A binder for this PIN domain-containing protein from Alphaproteobacteria faces a mixed chemical problem. The site offers exposed backbone that needs hydrogen-bond partners, nonpolar patches to cover, and charges of both signs nearby. The candidate is a 90-residue minibinder that meets it with an N-terminal strand and two helices.

Target sequence: MASKPSVYPFHPRNVLIQCAFDGLVEARWTDDIHDEWMRNLAANTTGLPIERLEATRDRMKAVLPEAEVADYRPLVADLKLPDSDDRHVLAAAIAGKASVIVTWNLKDFPARDLMPYGVTSQSPDDFLIDLHAAFPGALVSSVKRARHNLRKTMPSVEAFVDALQQGGLKKFSDVLHRNIAGLK

Starting binder: MIFLYKKPPGSDVENGKATEDDVEWYAKYLKRQIKRLLRELKSEKDPKKREEIIEEFFEENEDVLLAFLKSEPDFRKRVLERLYEKIVNS

Backbone model:
């Protein structure tokens, strides 16, 4: 029996990607970063075709070519993080002049190690809460677009927000529940 | 999941603490939203639906536009000059 693909990591990721596509945030990424999320999602989602992940990566590259960070690898050797395999992420943030690493794995990016470079880390939930506090209308519009782009599943607003909650956006989903009408 | 971002401006724009990064962000954001608006209008010929597209543009961007309008006059000038440069050079 084939397992259903998990929607939990897709929906929060799609919201964050849509925010970047809409220009609300300025994304930075590398092929190493793409390879990592693709491998994690493939490993954690039975039956997910690799072609779908590759299509997502290729669309990210096509829509935001300026998000690609070059020349970050020489920085890696001088960086220290709890997991040495995460150093390429911090190197990319430095080289790409990003100020925030958005990740569920905050323990892997302690403030002490990031602060010298003017970089912070945040969970996706806290990042979206902060973004909503700054520009609530623009963020709700990006969430609305992320839902509308799911043409094959066509989830209701409530089902979409529930999926965001199940994907880890506990606080942000509570905010969205209070404004369901704004997401239609 | 790992994303790297440059954060959007906060209240610093309204308090006279705006940076060159803030000018760049506003110019990029406004260019992107205007370009999207013009693309949507180009593909829609029904005057009623075109009006709806314009209304949605302002509703979606009200927060950003209000923050921009409340910012210092020098900041607004710098953003519009940068926006012009991005439009002409794109």
């Amino acid at each position: 029996m084939a397992s259903k693909p998990s929607v939990y990591p897709f929906h929060p990721r799609n919201v964050l990607i849509q925010c970047a596509f809409d220009g609300l945030v300025e994304a930075r990424w590398t092929d190493d970063i793409h390879d990592e999320w693709m491998r994690n999602l493939a490993a954690n989602t039975t039956g997910l075709p690799i072609e779908r992940l590759e299509a997502t990566r290729d669309r990210m590259k096509a829509v935001l070519p300026e998000a690609e960070v070059a020349d970050y690898r020489p920085l890696v050797a001088d960086l220290k993080l709890p997991d040495s395999d995460d150093r390429h992420v911090l190197a990319a943030a430095i080289a790409g002049k990003a100020s925030v690493i958005v990740t569920w794995n905050l323990k892997d990016f302690p403030a002490r190690d990031l602060m010298p470079y003017g970089v912070t880390s945040q969970s996706p939930d806290d990042f979206l809460i902060d973004l909503h506090a700054a520009f609530p209308g623009a963020l709700v519009s990006s969430v609305k677009r992320a839902r509308h782009n799911l043409r094959k599943t066509m989830p209701s607003v409530e089902a979409f927000v529930d999926a965001l909650q199940q994907g880890g956006l506990k606080k942000f989903s509570d905010v969205l529940h209070r404004n369901i009408a704004g997401l239609k | 999941m790992i994303f790297l971002y440059k954060k959007p401006p906060g209240s610093d724009v309204e308090n006279g603490k705006a940076t060159e990064d803030d000018v760049e962000w506003y110019a990029k954001y406004l260019k992107r939203q205007i370009k999207r608006l013009l693309r949507e209008l180009k593909s829609e010929k029904d005057p009623k639906k075109r009006e709806e597209i314009i209304e949605e543009f302002f509703e979606e961007n009200e927060d950003v536009l209000l923050a921009f309008l409340k910012s210092e006059p020098d900041f607004r000038k710098r953003v519009l000059e940068r926006l012009y440069e991005k439009i002409v050079n794109s």

None of these binders has been made or tested, so every structure and outcome is a computed prediction. Replacements are always in the binder, and each mutant is built from the current lead, initially the starting binder.

## Mutant 1

Q: How does M1->Q, Y26->M, E60->Q, V64->A stack up against the current lead?

A: It is predicted to fall far behind. Q1 hydrogen-bonds to target R13 but gives up methionine's packing on P12, W104 and P124. Neutral Q60 loses the salt bridge to target R145. Either loss could contribute.

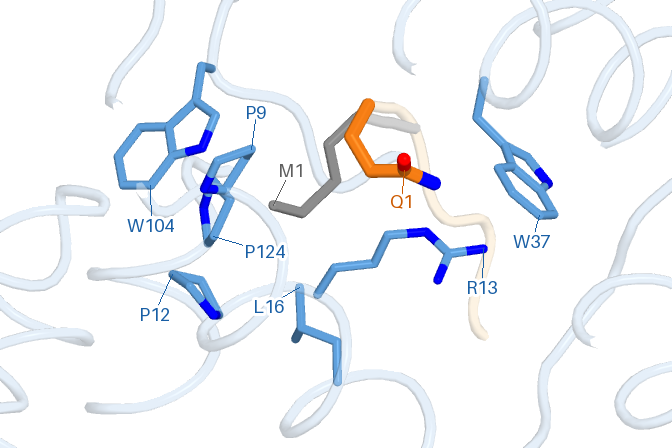
M1->Q near target P12, R13 and W104, with the old side chain gray, the new one orange and target residues blue. In every panel, a dashed line is a polar contact in that particular model; the discussion ignores those that don't recur across predictions.

## Mutant 2

Q: Which binds more strongly, the current lead or Y5->W, K6->Q, V64->A?

A: The lead, by a wide predicted margin. On the strand, W5 keeps most of tyrosine's packing but loses its hydrogen bond to the target's L16 backbone, while Q6 stops packing on target E26. Both mutants so far also shrink V64 against target F135, so the cause is unresolved.

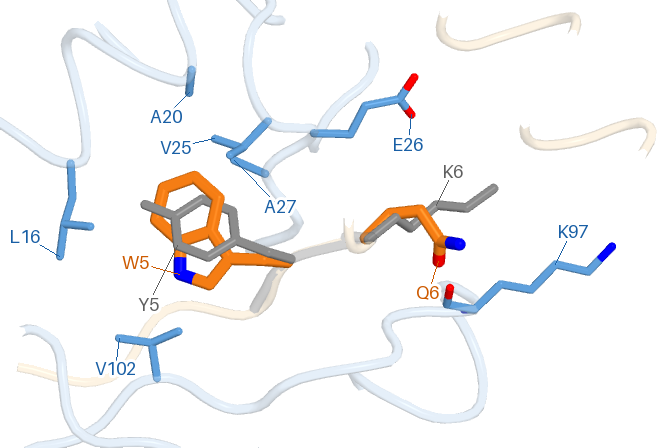
Y5->W and K6->Q near target L16, V25 and E26.

## Mutant 3

Q: True or false: L4->P, Y5->L, R32->K, Q33->N would impair recognition?

A: False; predicted recognition improves, and this becomes the lead. P4 keeps the backbone hydrogen bond to target R28, and its ring may stiffen the strand. L5 fits against target V25, V100, V102 and F127, a nonpolar patch suited to leucine. On the first helix, K32 and N33 retain bonds to the target's F21 and D22 backbone, though the salt bridge to E66 goes. No replacement earns the credit alone.

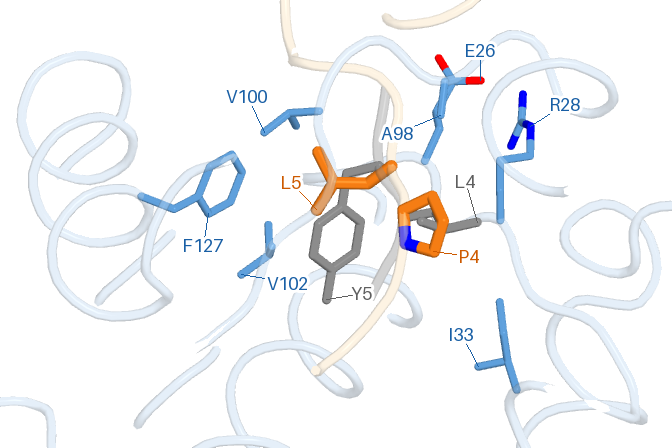
Y5->L and L4->P near target R28, I33, V100 and F127.

## Mutant 4

Q: Does F3->I, S43->A enhance binding?

A: No, predicted binding is about the same, and the lead stays. I3 loses target I17 and A27 but still touches L16 and W29 and pairs with the V102 backbone, which apparently suffices. Position 43 makes no lasting contact.

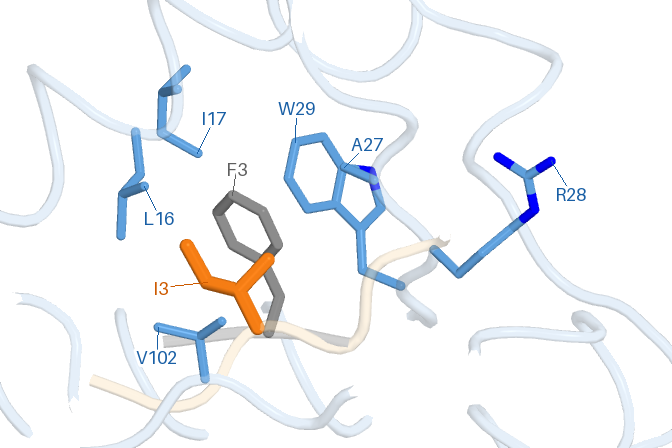
F3->I near target L16, I17 and W29.

## Mutant 5

Q: Is I2->P, E62->R tolerated without loss of affinity?

A: Yes, predicted affinity even improves, making this the lead. I2 lies against target R13, L16, V102 and P124; P2 instead covers V89 and F109, while binder M1 moves onto target P12, R13 and L16. Proline may organize the N-terminus, although R62, without steady contact, could act indirectly.

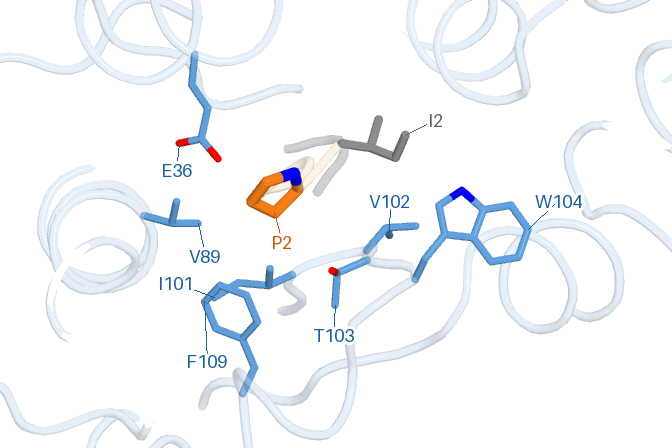
I2->P near target V89, V102 and F109.

## Mutant 6

Q: Where does F3->W, L5->R, E56->K, E60->D stand against the current lead?

A: Far behind in predicted binding. R5 brings charge to a nonpolar patch and loses target V100. K56 trades a salt bridge with target K144 for likely repulsion from R145. W3 and D60 keep most earlier contacts, so the misplaced positive charges are the likelier causes.

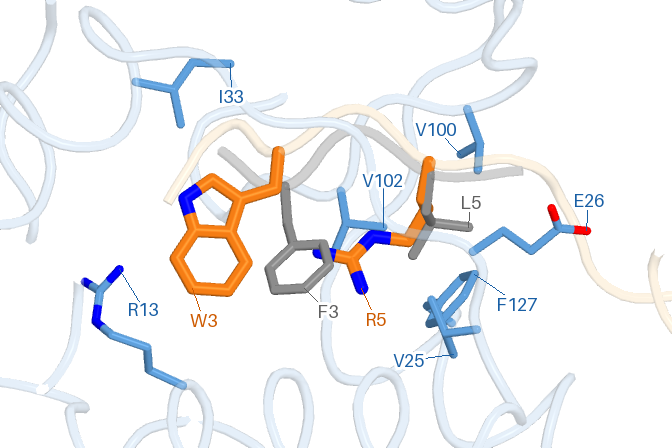
F3->W and L5->R near target R13, V100 and F127.

## Mutant 7

Q: Which ranks higher on binding, F3->I, K35->E, D63->N or the current lead?

A: Neither; they are modelled as equivalent, so the lead stays. I3 retains target L16 and the V102 backbone bond. N63 drops a hydrogen bond to target G137 but still packs on F135 and P136. Position 35 stays off the interface.

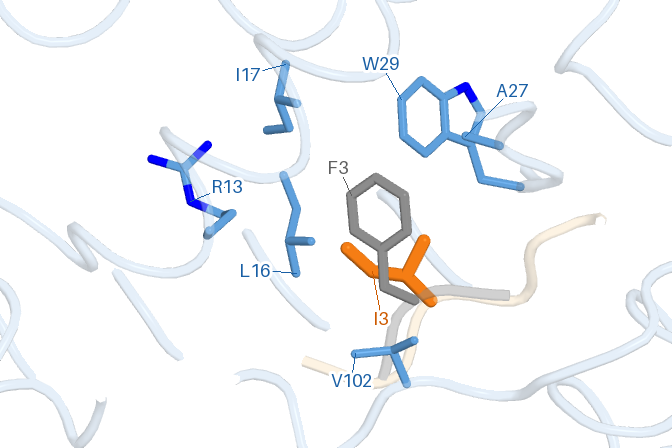
F3->I near target L16, A27 and V102.

## Mutant 8

Q: Would F3->Y, K6->L, Y26->Q, K32->F impair recognition?

A: Yes, predicted recognition suffers greatly. Y3 hydrogen-bonds to target R13 but leaves L16, I17 and A27, perhaps because its hydroxyl prefers polar company. L6 loses target R28 and K97, and F32 cannot make lysine's hydrogen bond to the target's F21 backbone.

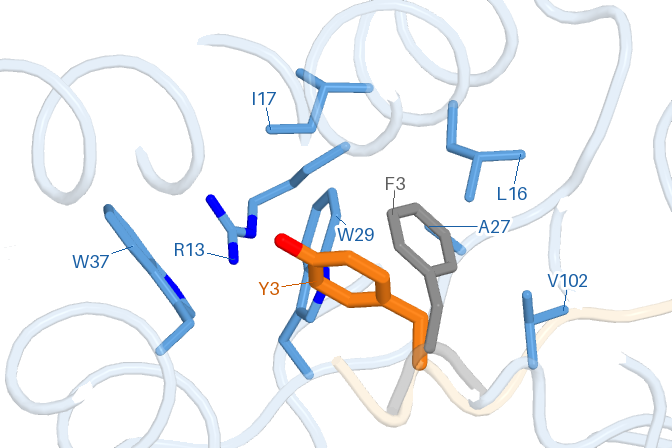
F3->Y near target R13, L16 and W29.

## Mutant 9

Q: Does K28->P, N33->Q, R36->I strengthen binding?

A: No, it reduces predicted binding. Q33 keeps its hydrogen bond, but P28 and I36 remove salt bridges to target E26 and D22. The first helix probably benefits from those positive charges, and proline may also distort it.

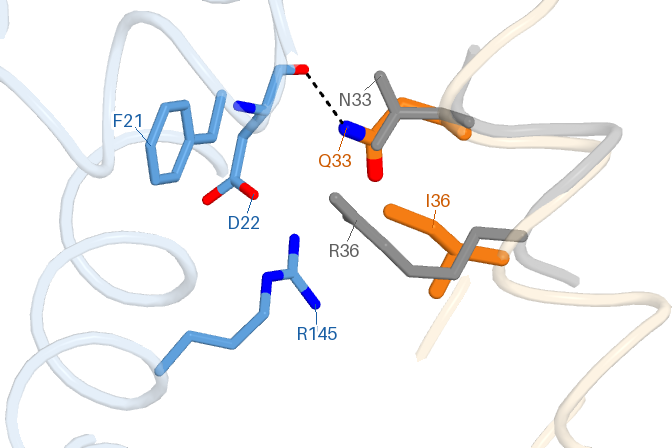
R36->I and N33->Q near target F21, D22 and R145.

## Mutant 10

Q: Can the binder take K32->L, N33->D, R36->I without losing affinity?

A: No, predicted affinity falls sharply. Both hydrogen bonds to the target's F21 and D22 backbone vanish, along with the D22 salt bridge. Leucine and isoleucine side chains cannot donate hydrogen bonds, and aspartate is a poor neighbour for an acid.

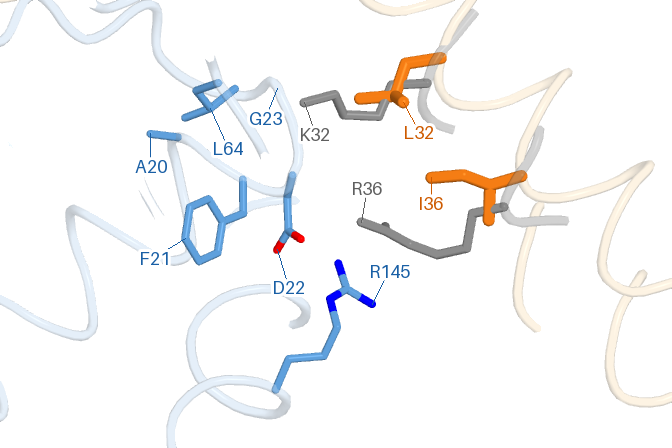
K32->L and R36->I near target F21, D22 and R145.

## Mutant 11

Q: How does P2->Q, R36->H, E59->L compare with the current lead?

A: It trails in predicted binding. Q2 keeps proline's packing and adds a hydrogen bond to target T103, while position 59 has little contact to lose. H36 forfeits the salt bridge to target D22. Every mutant lacking R36 fares worse, suggesting that bridge matters, though none isolates it.

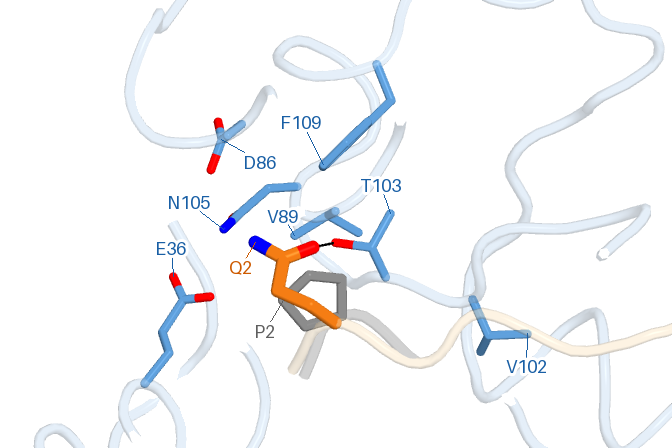
P2->Q near target V89, T103 and F109.

## Mutant 12

Q: Which is the stronger binder, the current lead or M1->I, K6->V, K28->H, D63->V?

A: The lead is predicted to be much stronger. The mutant has no reliable modelled placement, so its contacts cannot explain the result. It replaces both lysines that meet target E26, as well as the closely packed M1.

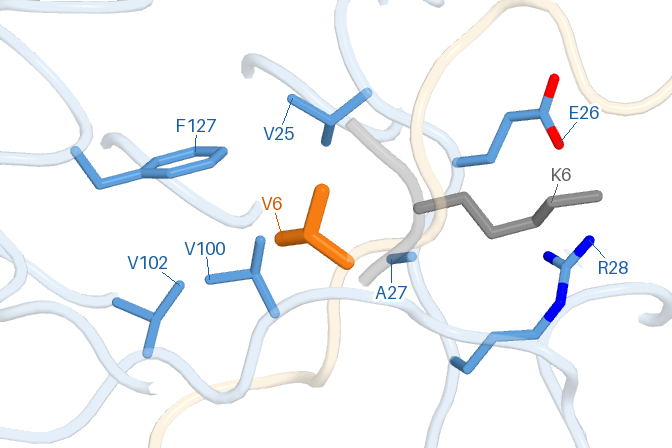
K6->V near target E26, A27 and R28.

## Mutant 13

Q: True or false: D63->N, A67->L, D74->E would harm recognition?

A: False; predicted recognition improves, and this becomes the lead. On the second helix, L67 reaches target F135, which alanine does not, although binder W25 leaves that ring. N63 also appears in the level mutant 7 and E74 makes no steady contact, so the added nonpolar packing is a plausible, unproven explanation.

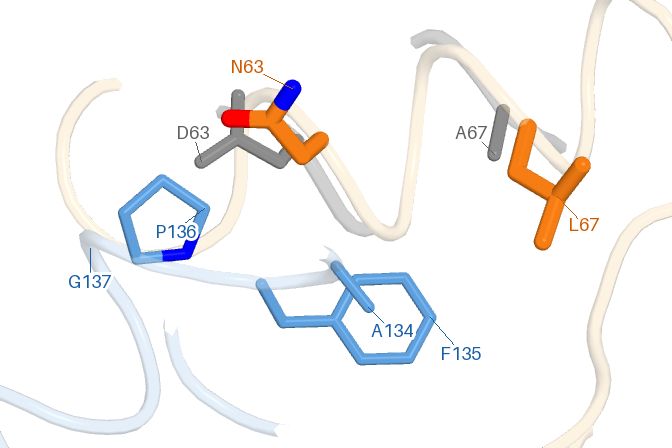
D63->N and A67->L near target F135, P136 and G137.

## Mutant 14

Q: Does F3->L, W25->V improve binding?

A: No, predicted binding drops steeply, and the docked position is uncertain. In the lead, W25 hydrogen-bonds to the target's G23 and L24 backbone, which valine's side chain cannot do. Since isoleucine is tolerated at position 3, losing that aromatic ring alone seems an insufficient explanation.

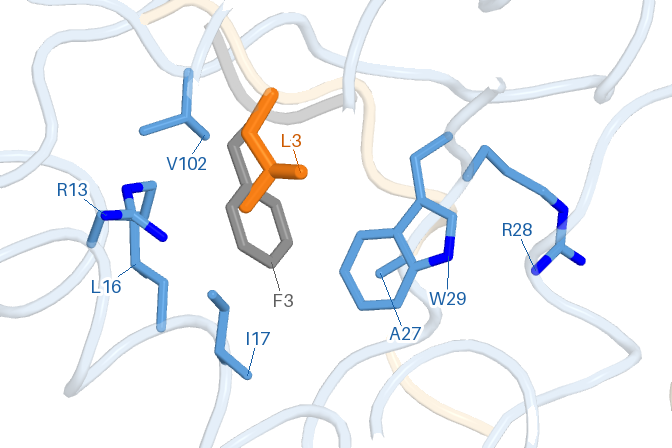
F3->L near target L16, I17 and W29.

## Mutant 15

Q: Is affinity preserved with L5->F, P8->Q, N63->D, K86->E?

A: Yes, predicted affinity is roughly unchanged, and the lead stays. F5 still covers target V25, V102 and F127, while binder F3 shifts toward target I33 and W37. Q8 and D63 keep their predecessors' packing, and E86 stays clear of the target.

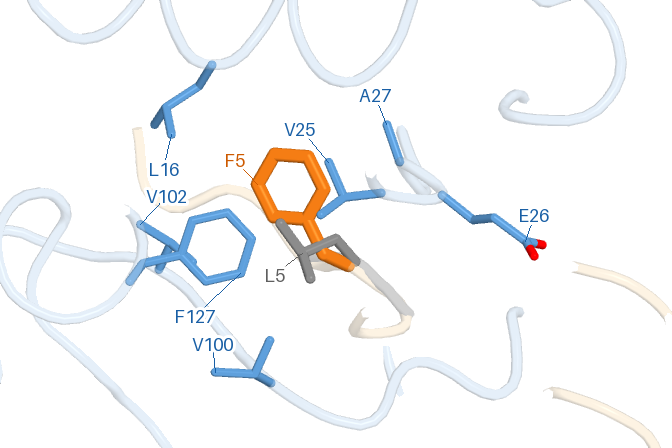
L5->F near target V25, V102 and F127.

## Mutant 16

Q: How does F3->L, P4->K measure up against the current lead?

A: It is predicted to lag far behind, with no trustworthy binding geometry. P4 rests on nonpolar target I33 and A93, beside R28, an unlikely home for lysine. However, L3 also occurs in mutant 14 and may be responsible.

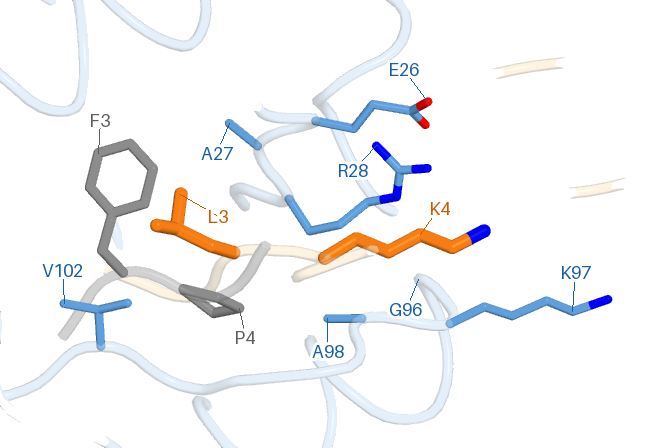
P4->K and F3->L, laid onto the lead's pose, near target E26, R28 and V102.

## Mutant 17

Q: Rank F3->Y, E60->R against the current lead: which binds more strongly?

A: The lead, by a large predicted margin. Y3 again abandons target L16, I17 and A27. R60 gains a salt bridge to target D22 and extra hydrogen bonds, but faces R145 with like charge. More polar contacts need not mean a better fit.

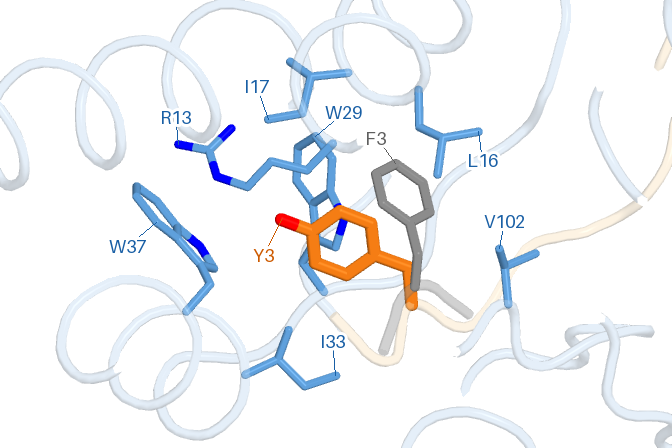
F3->Y near target R13, L16 and I33.

## What this target wants

Mutant 13 is best overall, with predicted binding far better than the start. It carries I2->P, L4->P, Y5->L, R32->K, Q33->N, E62->R, D63->N, A67->L and D74->E.

Final binder: MPFPLKKPPGSDVENGKATEDDVEWYAKYLKKNIKRLLRELKSEKDPKKREEIIEEFFEENRNVLLLFLKSEPEFRKRVLERLYEKIVNS

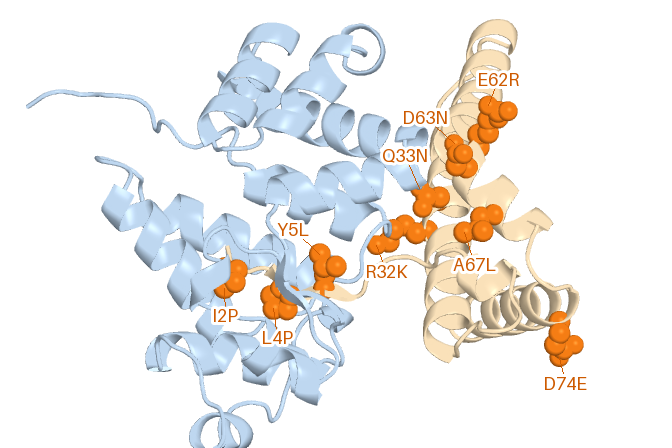
The final complex, with the target pale blue, the binder pale orange and side chains that differ from the start as orange spheres.

The predictions favor a strand that pairs with the target backbone at E26, R28, S99, V100 and V102 and presents nonpolar side chains: methionine at binder position 1, proline at 2 and 4, phenylalanine or isoleucine at 3, and leucine or phenylalanine at 5, followed by lysine at 6.

On the first helix they favor hydrogen-bond donors at 25, 32 and 33 for the target's F21–L24 backbone, and positive charges at 28 and 36 for target E26 and D22. On the second they favor acids at 56 and 60 facing target K144 and R145, and nonpolar residues at 64 and 67 against F135.

The changes to avoid, all inferred from combined replacements, are charge at 4 or 5, tyrosine, tryptophan or leucine at 3, positive charge at 56 or 60, and removal of the first helix's polar contacts.